Designing a minibinder for ribosomal protein bS18-alanine N-acetyltransferase

The surface this binder covers runs across several strands of the target and onto the loops and short helical stretches around them, mixing charged side chains with aromatic and aliphatic ones. The target is [ribosomal protein bS18]-alanine N-acetyltransferase from an Actinomycetes bacterium, and the sequence may represent just one domain of it. The binder has 81 residues and three helices. All structures and binding effects described here are computed predictions, and none is a measurement.

Target sequence: MIRLASAADLATIHGLEQILFPDDAWPLEKIDDDLHSPYARFVVADAEGQVAGYAIAQYLPGNDVADIQNIAVVESHRGRGVGAELLDNLIAWSVDQGASAIMLEVRDDNTVAQSLYASRGFAVIATRAQYYQPAGVDALVMRKEVSA

Starting binder: MVRFGIGPRARGRYYIEWRSRRYLRELLREGSDLSLEELLERLLEFMERIAEEYEREHGPSDALDAETIRKIERFVRLEKR

This is the structural model for those sequences.
């Protein structure tokens, strides 16, 4: 079940960030700010009281483009469509907000995520060389056109 | 390593954006009568400083780019009334 994240999820999400993204986890304060942002959609995949994943998009009224900033799925819940459910929720929200496109960046070496995004109509439009540090991995910039 | 997808970007672009939004809130909370132009000038100077700090800690990056600057300009317009 996809539900809005709340302040009660802060410690859990921060803990998962440290596990899932040890080289570039977001600070607690940024996660907290995002949980309270009027420009963000911050959601949790709740599997019987456990956080199976979380995701966030940002949209600034008046812009054309919404950004998907993170989609994360806990290892024990992978292969069950959780990532797709999170992504579909953010796409629907972005369309509802009036975005005409959605953009994201993904590691060049993350072919599973790239395949999911391609299946939802995202296409690579650019590369950011060595964007992910310290590993030095390229980011693929992907864009999906949407209509309200 | 079991990362699904986008993940947090390396601290660059979103870090500069986040720090800039906090700075904007500080400027606005102080009851400042700064014009839109004055706010944008201060924020651009701030973003340049944060980008320099980031590059000192993490090496060269393109974290401060035109897209990030445009996003901050939009935040200023949305927050200033």

Each round applies its substitutions to the best design so far, initially the starting binder, and is judged against that design. Substitutions always refer to the binder.

1. What does D62Q/D65W do in the loop before helix 3? By the model, the design is about as likely to bind as before. Both aspartates form salt bridges with target R128. Q62 rests against target Y131 instead, and W65 finds no steady partner. The bridges appear dispensable in this combination, and the starting design stays.

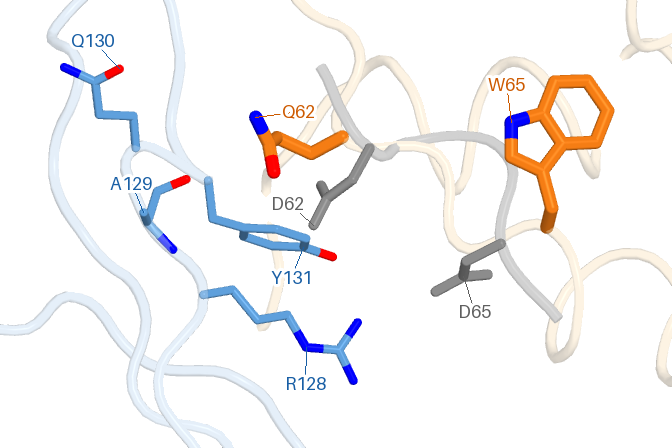
D62Q/D65W near target R128 and Y131, with old side chains gray, new ones orange and target residues blue, as in all the close-ups. Only one of the repeated predictions is pictured each time, with dashes for its possible hydrogen bonds; the discussion ignores those that don't recur across predictions.

2. How does R9G/Y14K in helix 1 fare? The modelled chance of binding hardly moves, so neither substitution is kept. G9 gives up the arginine's packing against target Y131 but makes a backbone hydrogen bond to target D24. Position 14 switches from target Q69 to target W26, whose ring can accommodate a lysine's long carbon chain. Gains and losses may balance.

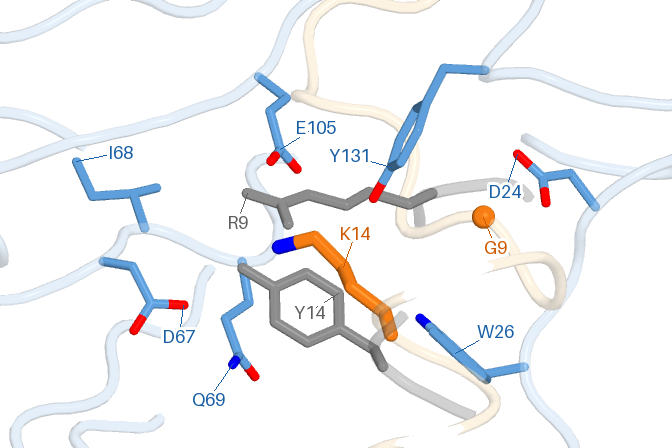
R9G/Y14K with target D24, W26, Q69 and Y131.

3. What follows from W18Y/D62M, in helix 1 and the loop before helix 3? The model finds binding about equally likely, and the pair is set aside. Y18 preserves the tryptophan's packing against target P27, E29 and K30 but loses contact with target D33, including a hydrogen bond. M62 abandons the bridge to target R128. A smaller aromatic ring seems adequate at 18.

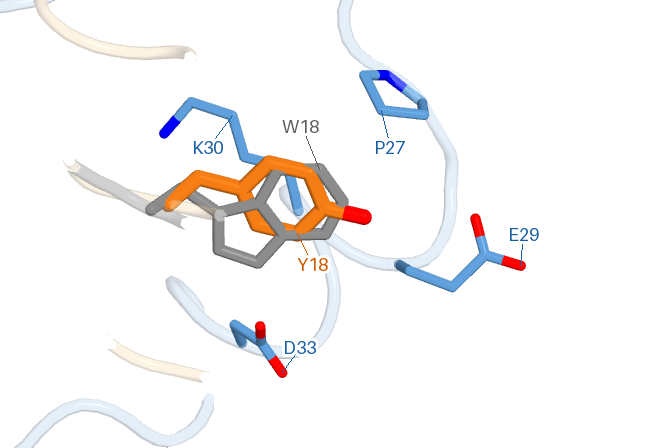
W18Y beside target P27, E29, K30 and D33.

4. What happens with W18H/R22E/E67K/F75K, spread over helices 1 and 3? This design is far less likely to bind, by the model, and is dropped. No reliable placement emerges, so only the old contacts offer clues. W18 covers the patch around target P27, R22 pairs with target D33, and F75 lies against target Y39 and L60. Shrinking the first, reversing the second's charge and making the third charged could each hurt. E67K might have eased repulsion from target D67, but the individual effects cannot be separated.

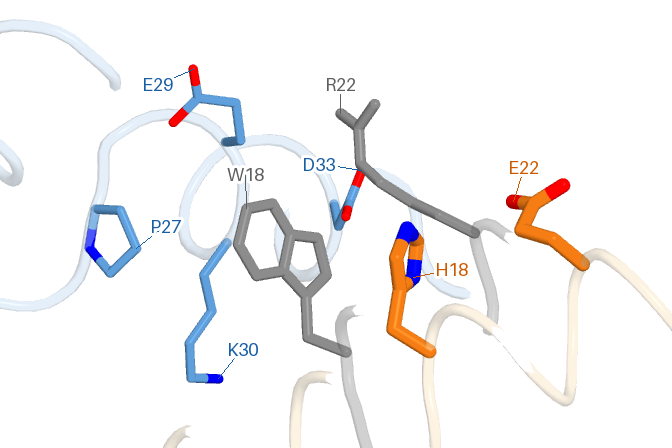
The site of W18H/R22E, with target P27, E29, K30 and D33.

5. Does A10L/R74L, in helices 1 and 3, alter the prediction? Binding is neither more nor less likely, by the model. A10 only grazes target Y131, whereas L10 reaches target P27 and K30. L74 loses the arginine's hydrogen bond to target N63 but lies against target L60, G62 and N63, suggesting that position 74 need not be charged. The starting design remains.

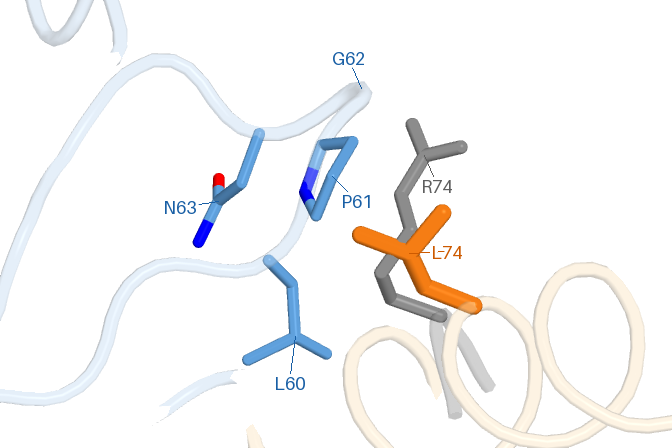
R74L with target L60, P61, G62 and N63.

6. What comes of G7Q/R11I, where the opening loop meets helix 1? The model sees little difference in the likelihood of binding. Both original residues are marginal at the interface. Q7 now leans on target Y132, and I11 on target D24 and W26. Although aromatic rings offer good packing surfaces, the added contact brings no net gain, and neither substitution is retained.

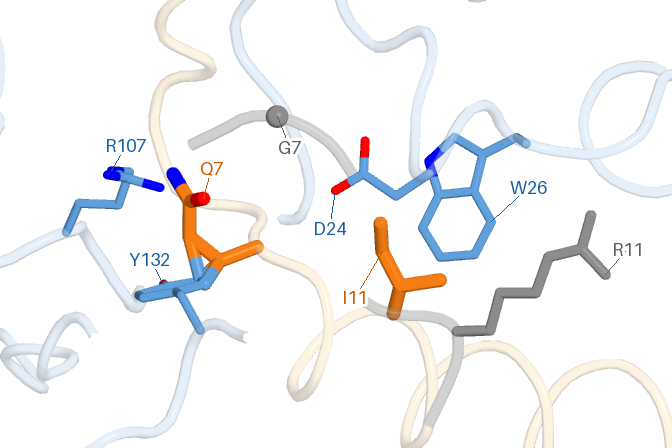
G7Q/R11I near target D24, W26 and Y132, with the old binder overlaid on the new pose.

7. How does the opening loop respond to V2I/F4I? The design stays about as likely to bind, by the model, and is not adopted. Position 2 merely brushes the target in either form. I4 keeps the phenylalanine's contact with target I71 and adds target Y117, so an aliphatic side chain can apparently replace the ring here.

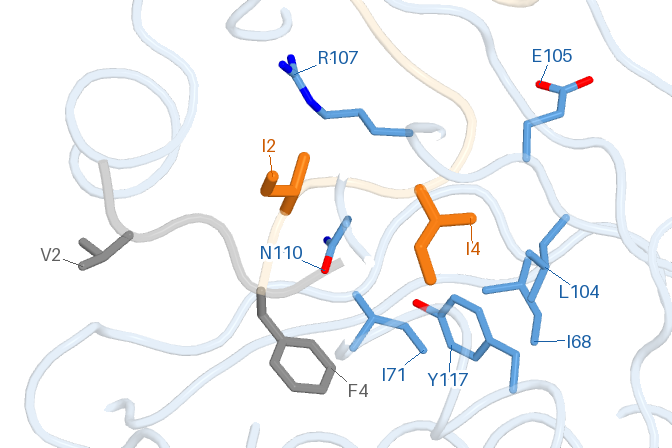
V2I/F4I near target I71, R107 and Y117, with the old binder overlaid on the new pose.

8. What is the effect of R13E/R74K/F75L/E79D, in helices 1 and 3? The model rates binding less likely, and the set is discarded. E13 trades a salt bridge with target E105 for one with target R128. K74 loses the arginine's hold on target L60, G62 and N63. L75 still meets target Y39 and L60 with a smaller side chain, while D79 keeps the hydrogen bond to target Y39 but loses its packing. Thinner coverage or the charge reversal could be responsible.

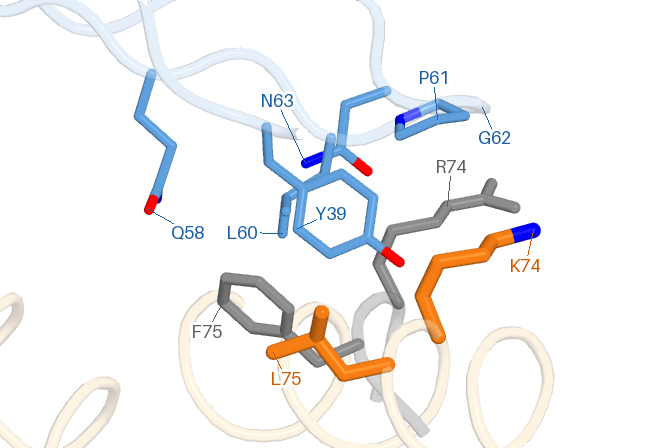
R74K/F75L with target Y39, L60, P61, G62 and N63.

9. Where does E17F/L78S, in helices 1 and 3, leave the design? It is about as likely to bind as before, by the model. F17 cannot make the glutamate's hydrogen bond to target Q58, and the small S78 keeps target P61 while losing target Y39 and L60. The binder shifts, and its R11 gains a salt bridge with target D24, which may compensate. The pair is not kept.

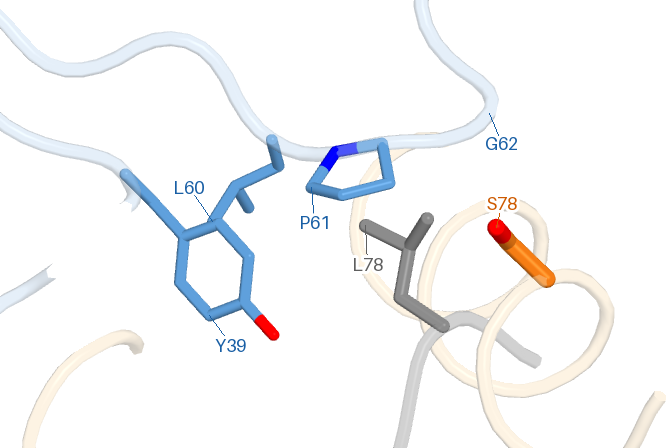
L78S beside target Y39, L60 and P61.

10. What about I6L/Y14F, in the opening loop and helix 1? The modelled likelihood of binding holds steady, leaving the starting design in place. Position 6 loses a backbone hydrogen bond to target Y117 and only skims residues such as target L20 and F21. F14 keeps target Q69 and adds target W26 and D67, so the tyrosine hydroxyl seems unnecessary.

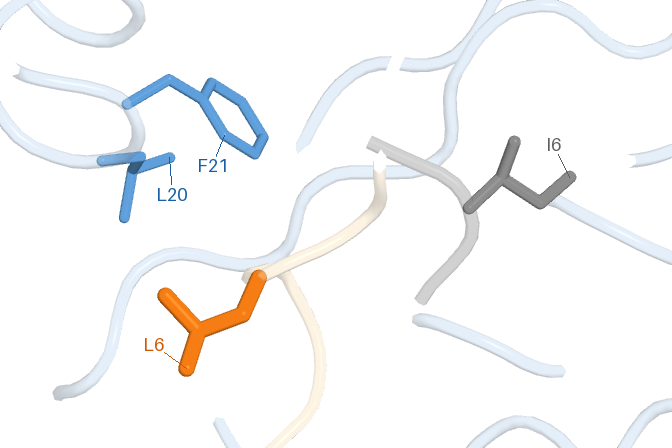
I6L near target L20 and F21, with the old binder overlaid on the new pose.

11. How does L36E/K71R, in helices 2 and 3, turn out? The design is more likely to bind, by the model, and becomes the best design so far. Position 36 has no steady target contact either way. R71, like the lysine, lies against target L60 and pairs with target D67. Elsewhere, binder R9 and R11 gain hydrogen bonds to the backbones of target Y131 and D24, and binder Y15 meets target P27. Arginine's broader charged group may seat the binder better, but neither substitution is tested alone.

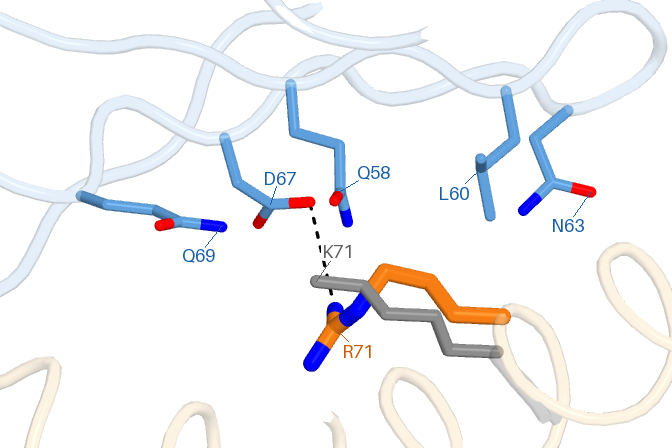
K71R with target Q58, L60, N63 and D67.

12. What results from I6L/R9N/S32V/R77K, scattered along the chain? Binding becomes more likely, by the model, and all four substitutions are carried forward. Position 6 goes from glancing contacts to hydrophobic packing against target F21. N9, however, surrenders the arginine's salt bridge with target D24 and its hydrogen bonds to target Y131 and Y132. Positions 32 and 77 stay clear of the target. I6L brought no gain alongside Y14F in round 10, so the contacts do not settle the cause.

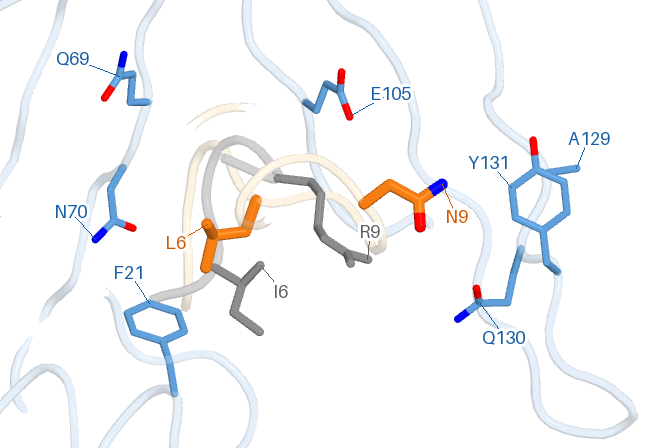
I6L/R9N with target F21, E105 and Y131.

13. What does A10S/D65A do, in helix 1 and the loop before helix 3? By the model, binding is less likely, so the pair is dropped. S10 stays against target E105 and adds a hydrogen bond to it. A65 loses the salt bridge with target R128, the binder shifts, and its opening residues lose contacts with target L20 and F21. The missing bridge may contribute, but round 1 tolerated its loss, so it is unlikely to be the whole explanation.

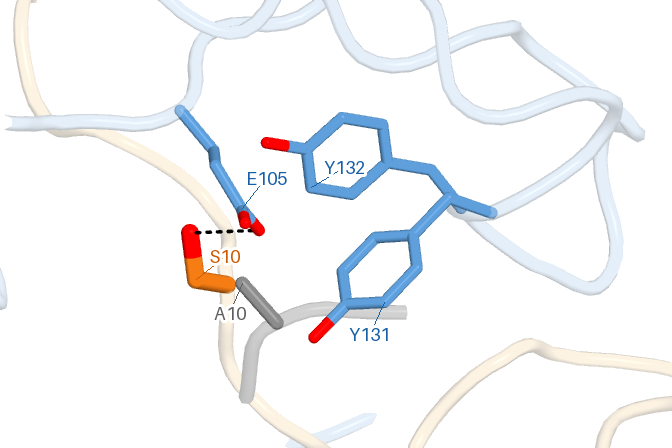
A10S near target E105, Y131 and Y132.

14. How does H58Y/R71I, in helices 2 and 3, compare? It leaves the design less likely to bind, by the model, and is not retained. Y58 loses the histidine's hydrogen bond to the backbone of target D23. I71, short and uncharged, cannot pair with target D67 and only grazes target L60, and the binder moves. This fits a preference for a long basic residue at 71, though H58Y may share the cost.

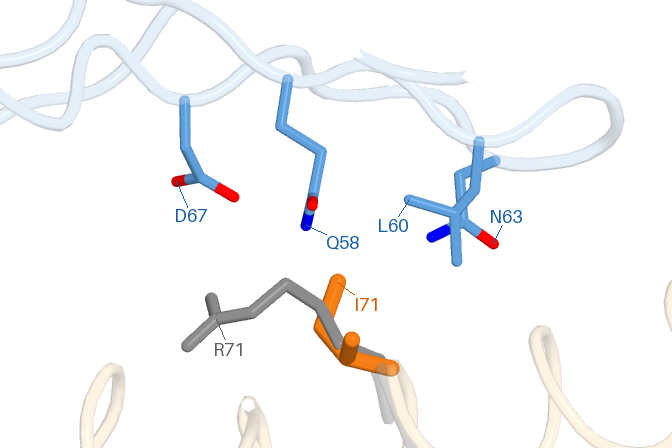
R71I with target Q58, L60, N63 and D67.

15. What follows from R21Q/S61V, in helix 1 and the loop before helix 3? The model judges this design more likely to bind, making it the best design so far. The contacts explain little: position 21 only brushes target Q58 before and after, and position 61 has no steady partner. Binder D65 gains packing against target R128, while binder M1 and R3 lose contacts with target L20 and F21. An indirect effect on the binder's shape is possible.

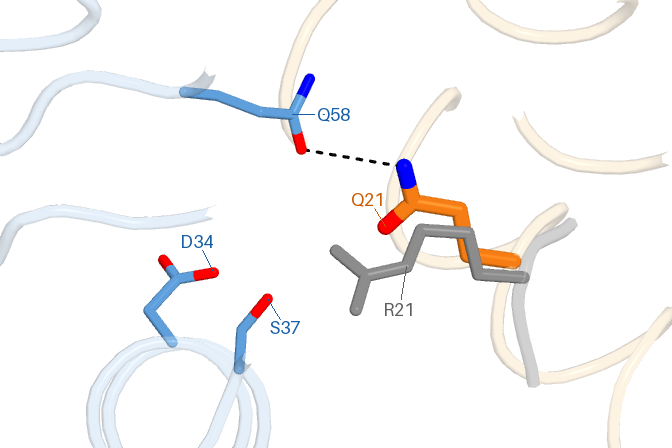
R21Q near target D34, S37 and Q58.

16. What happens with E67A/R74A in helix 3? The modelled chance of binding is essentially unchanged, and the pair is set aside. A67 no longer reaches target M103, A74 retains only slight contact near target L60 and N63, and the binder shifts. Neither long side chain appears essential, consistent with the tolerance for L74 in round 5.

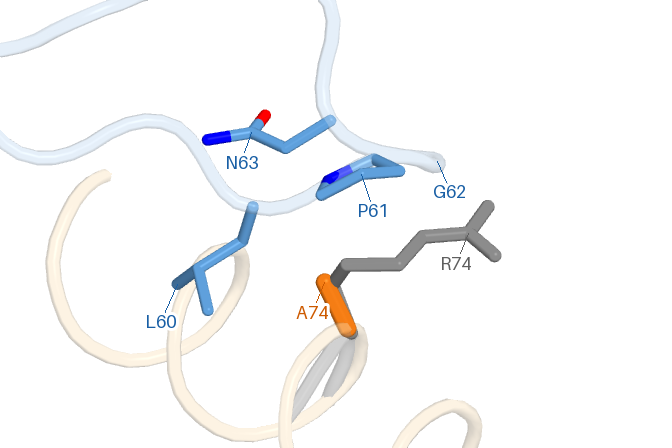
R74A beside target L60, P61, G62 and N63.

17. How does F4P/Y14H fare in the opening loop and helix 1? This design is less likely to bind, by the model, and is discarded. Position 4 is marginal before and after. H14 keeps target W26 and Q69 and adds a hydrogen bond to target D67, but binder E17 loses its bond to target Q58 and binder P60 leaves target Y132. Proline may constrain the loop, or histidine may fit less well, though K14 and F14 were both tolerated.

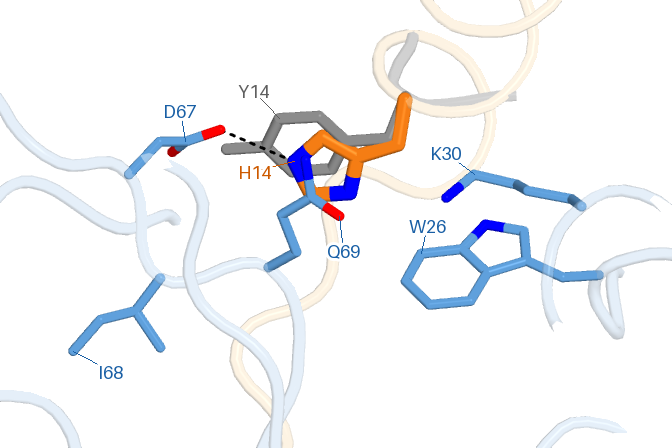
Y14H with target W26, D67 and Q69.

18. Does R3Y/R25Q, in the opening loop and helix 1, change the outlook? By the model, the design is no more or less likely to bind. Both arginines make only glancing contact at this stage. Y3 settles against the hydrophobic target L20, and Q25 has no steady partner. Both positions seem peripheral, and neither substitution is kept.

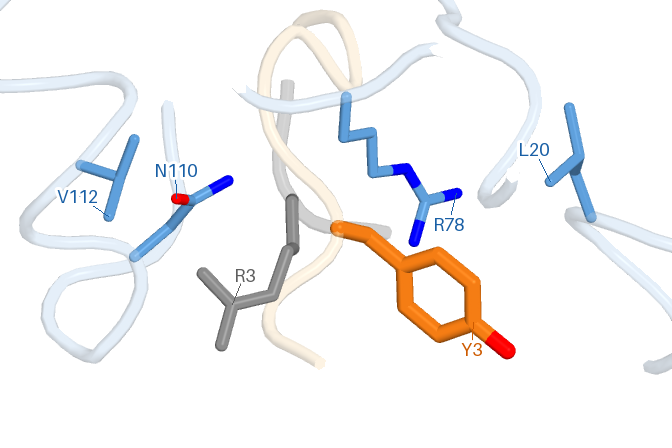
R3Y near target L20, R78 and N110.

19. What comes of H58L/F75Y, in helices 2 and 3? The model makes binding less likely, so the best design so far stands. L58 loses a faint contact with target D23. Y75 keeps target Y39 but loses target L60, and the binder shifts. The added hydroxyl may suit this hydrophobic spot poorly, although replacing H58 also accompanied a decline in round 14.

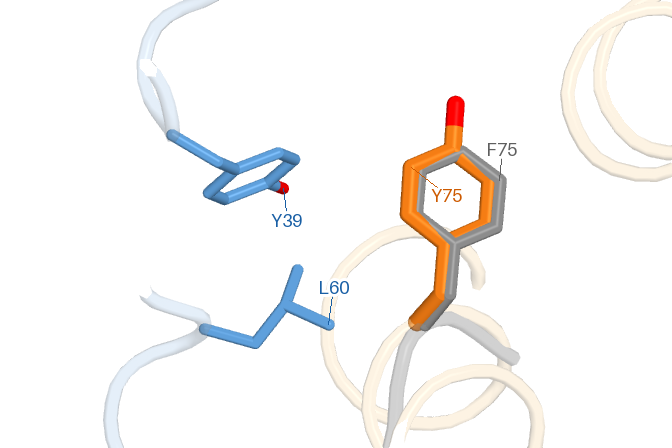
F75Y with target Y39 and L60.

The best design overall comes from round 15 and carries I6L/R9N/R21Q/S32V/L36E/S61V/K71R/R77K. By the model, it is far more likely to bind than the starting binder, and its interface is predicted with confidence.

Final binder: MVRFGLGPNARGRYYIEWRSQRYLRELLREGVDLSEEELLERLLEFMERIAEEYEREHGPVDALDAETIRRIERFVKLEKR

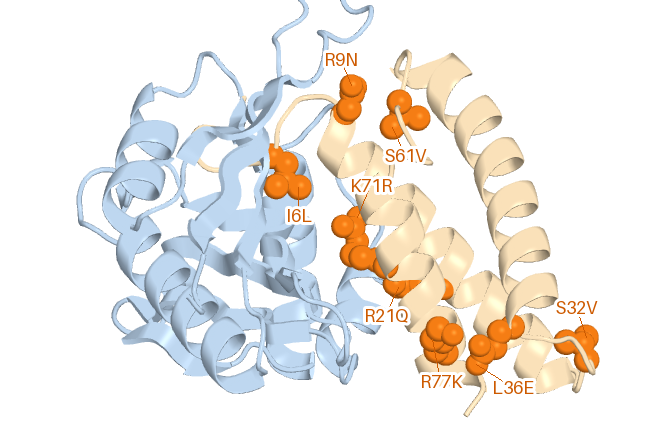
The whole final complex, with the target pale blue, the binder pale orange and side chains that differ from the start as orange spheres.

The predictions favor an interface carried by helices 1 and 3. In helix 1, that means a large aromatic residue at 18 over target P27, E29 and K30, and arginine at 22 facing target D33. Binder R11 pairs with target E17 and D24, and binder R13 with target E105. Position 14 accepts tyrosine, phenylalanine or lysine near target W26. In helix 3, the predictions favor a long basic residue at 71, arginine in the best design, facing target D67, and phenylalanine at 75 against target Y39 and L60. Binder R74 and L78 extend that patch but tolerate smaller replacements, and the aspartates at 62 and 65 complement target R128 without being indispensable.

The predictions argue against an acid at 13 or 22, a short nonpolar residue at 71, and replacing F75 or H58. Each caution comes from combined substitutions, so no single cause is established. Extra contacts alone do not reliably make modelled binding more likely, and every improving round includes a substitution away from the interface.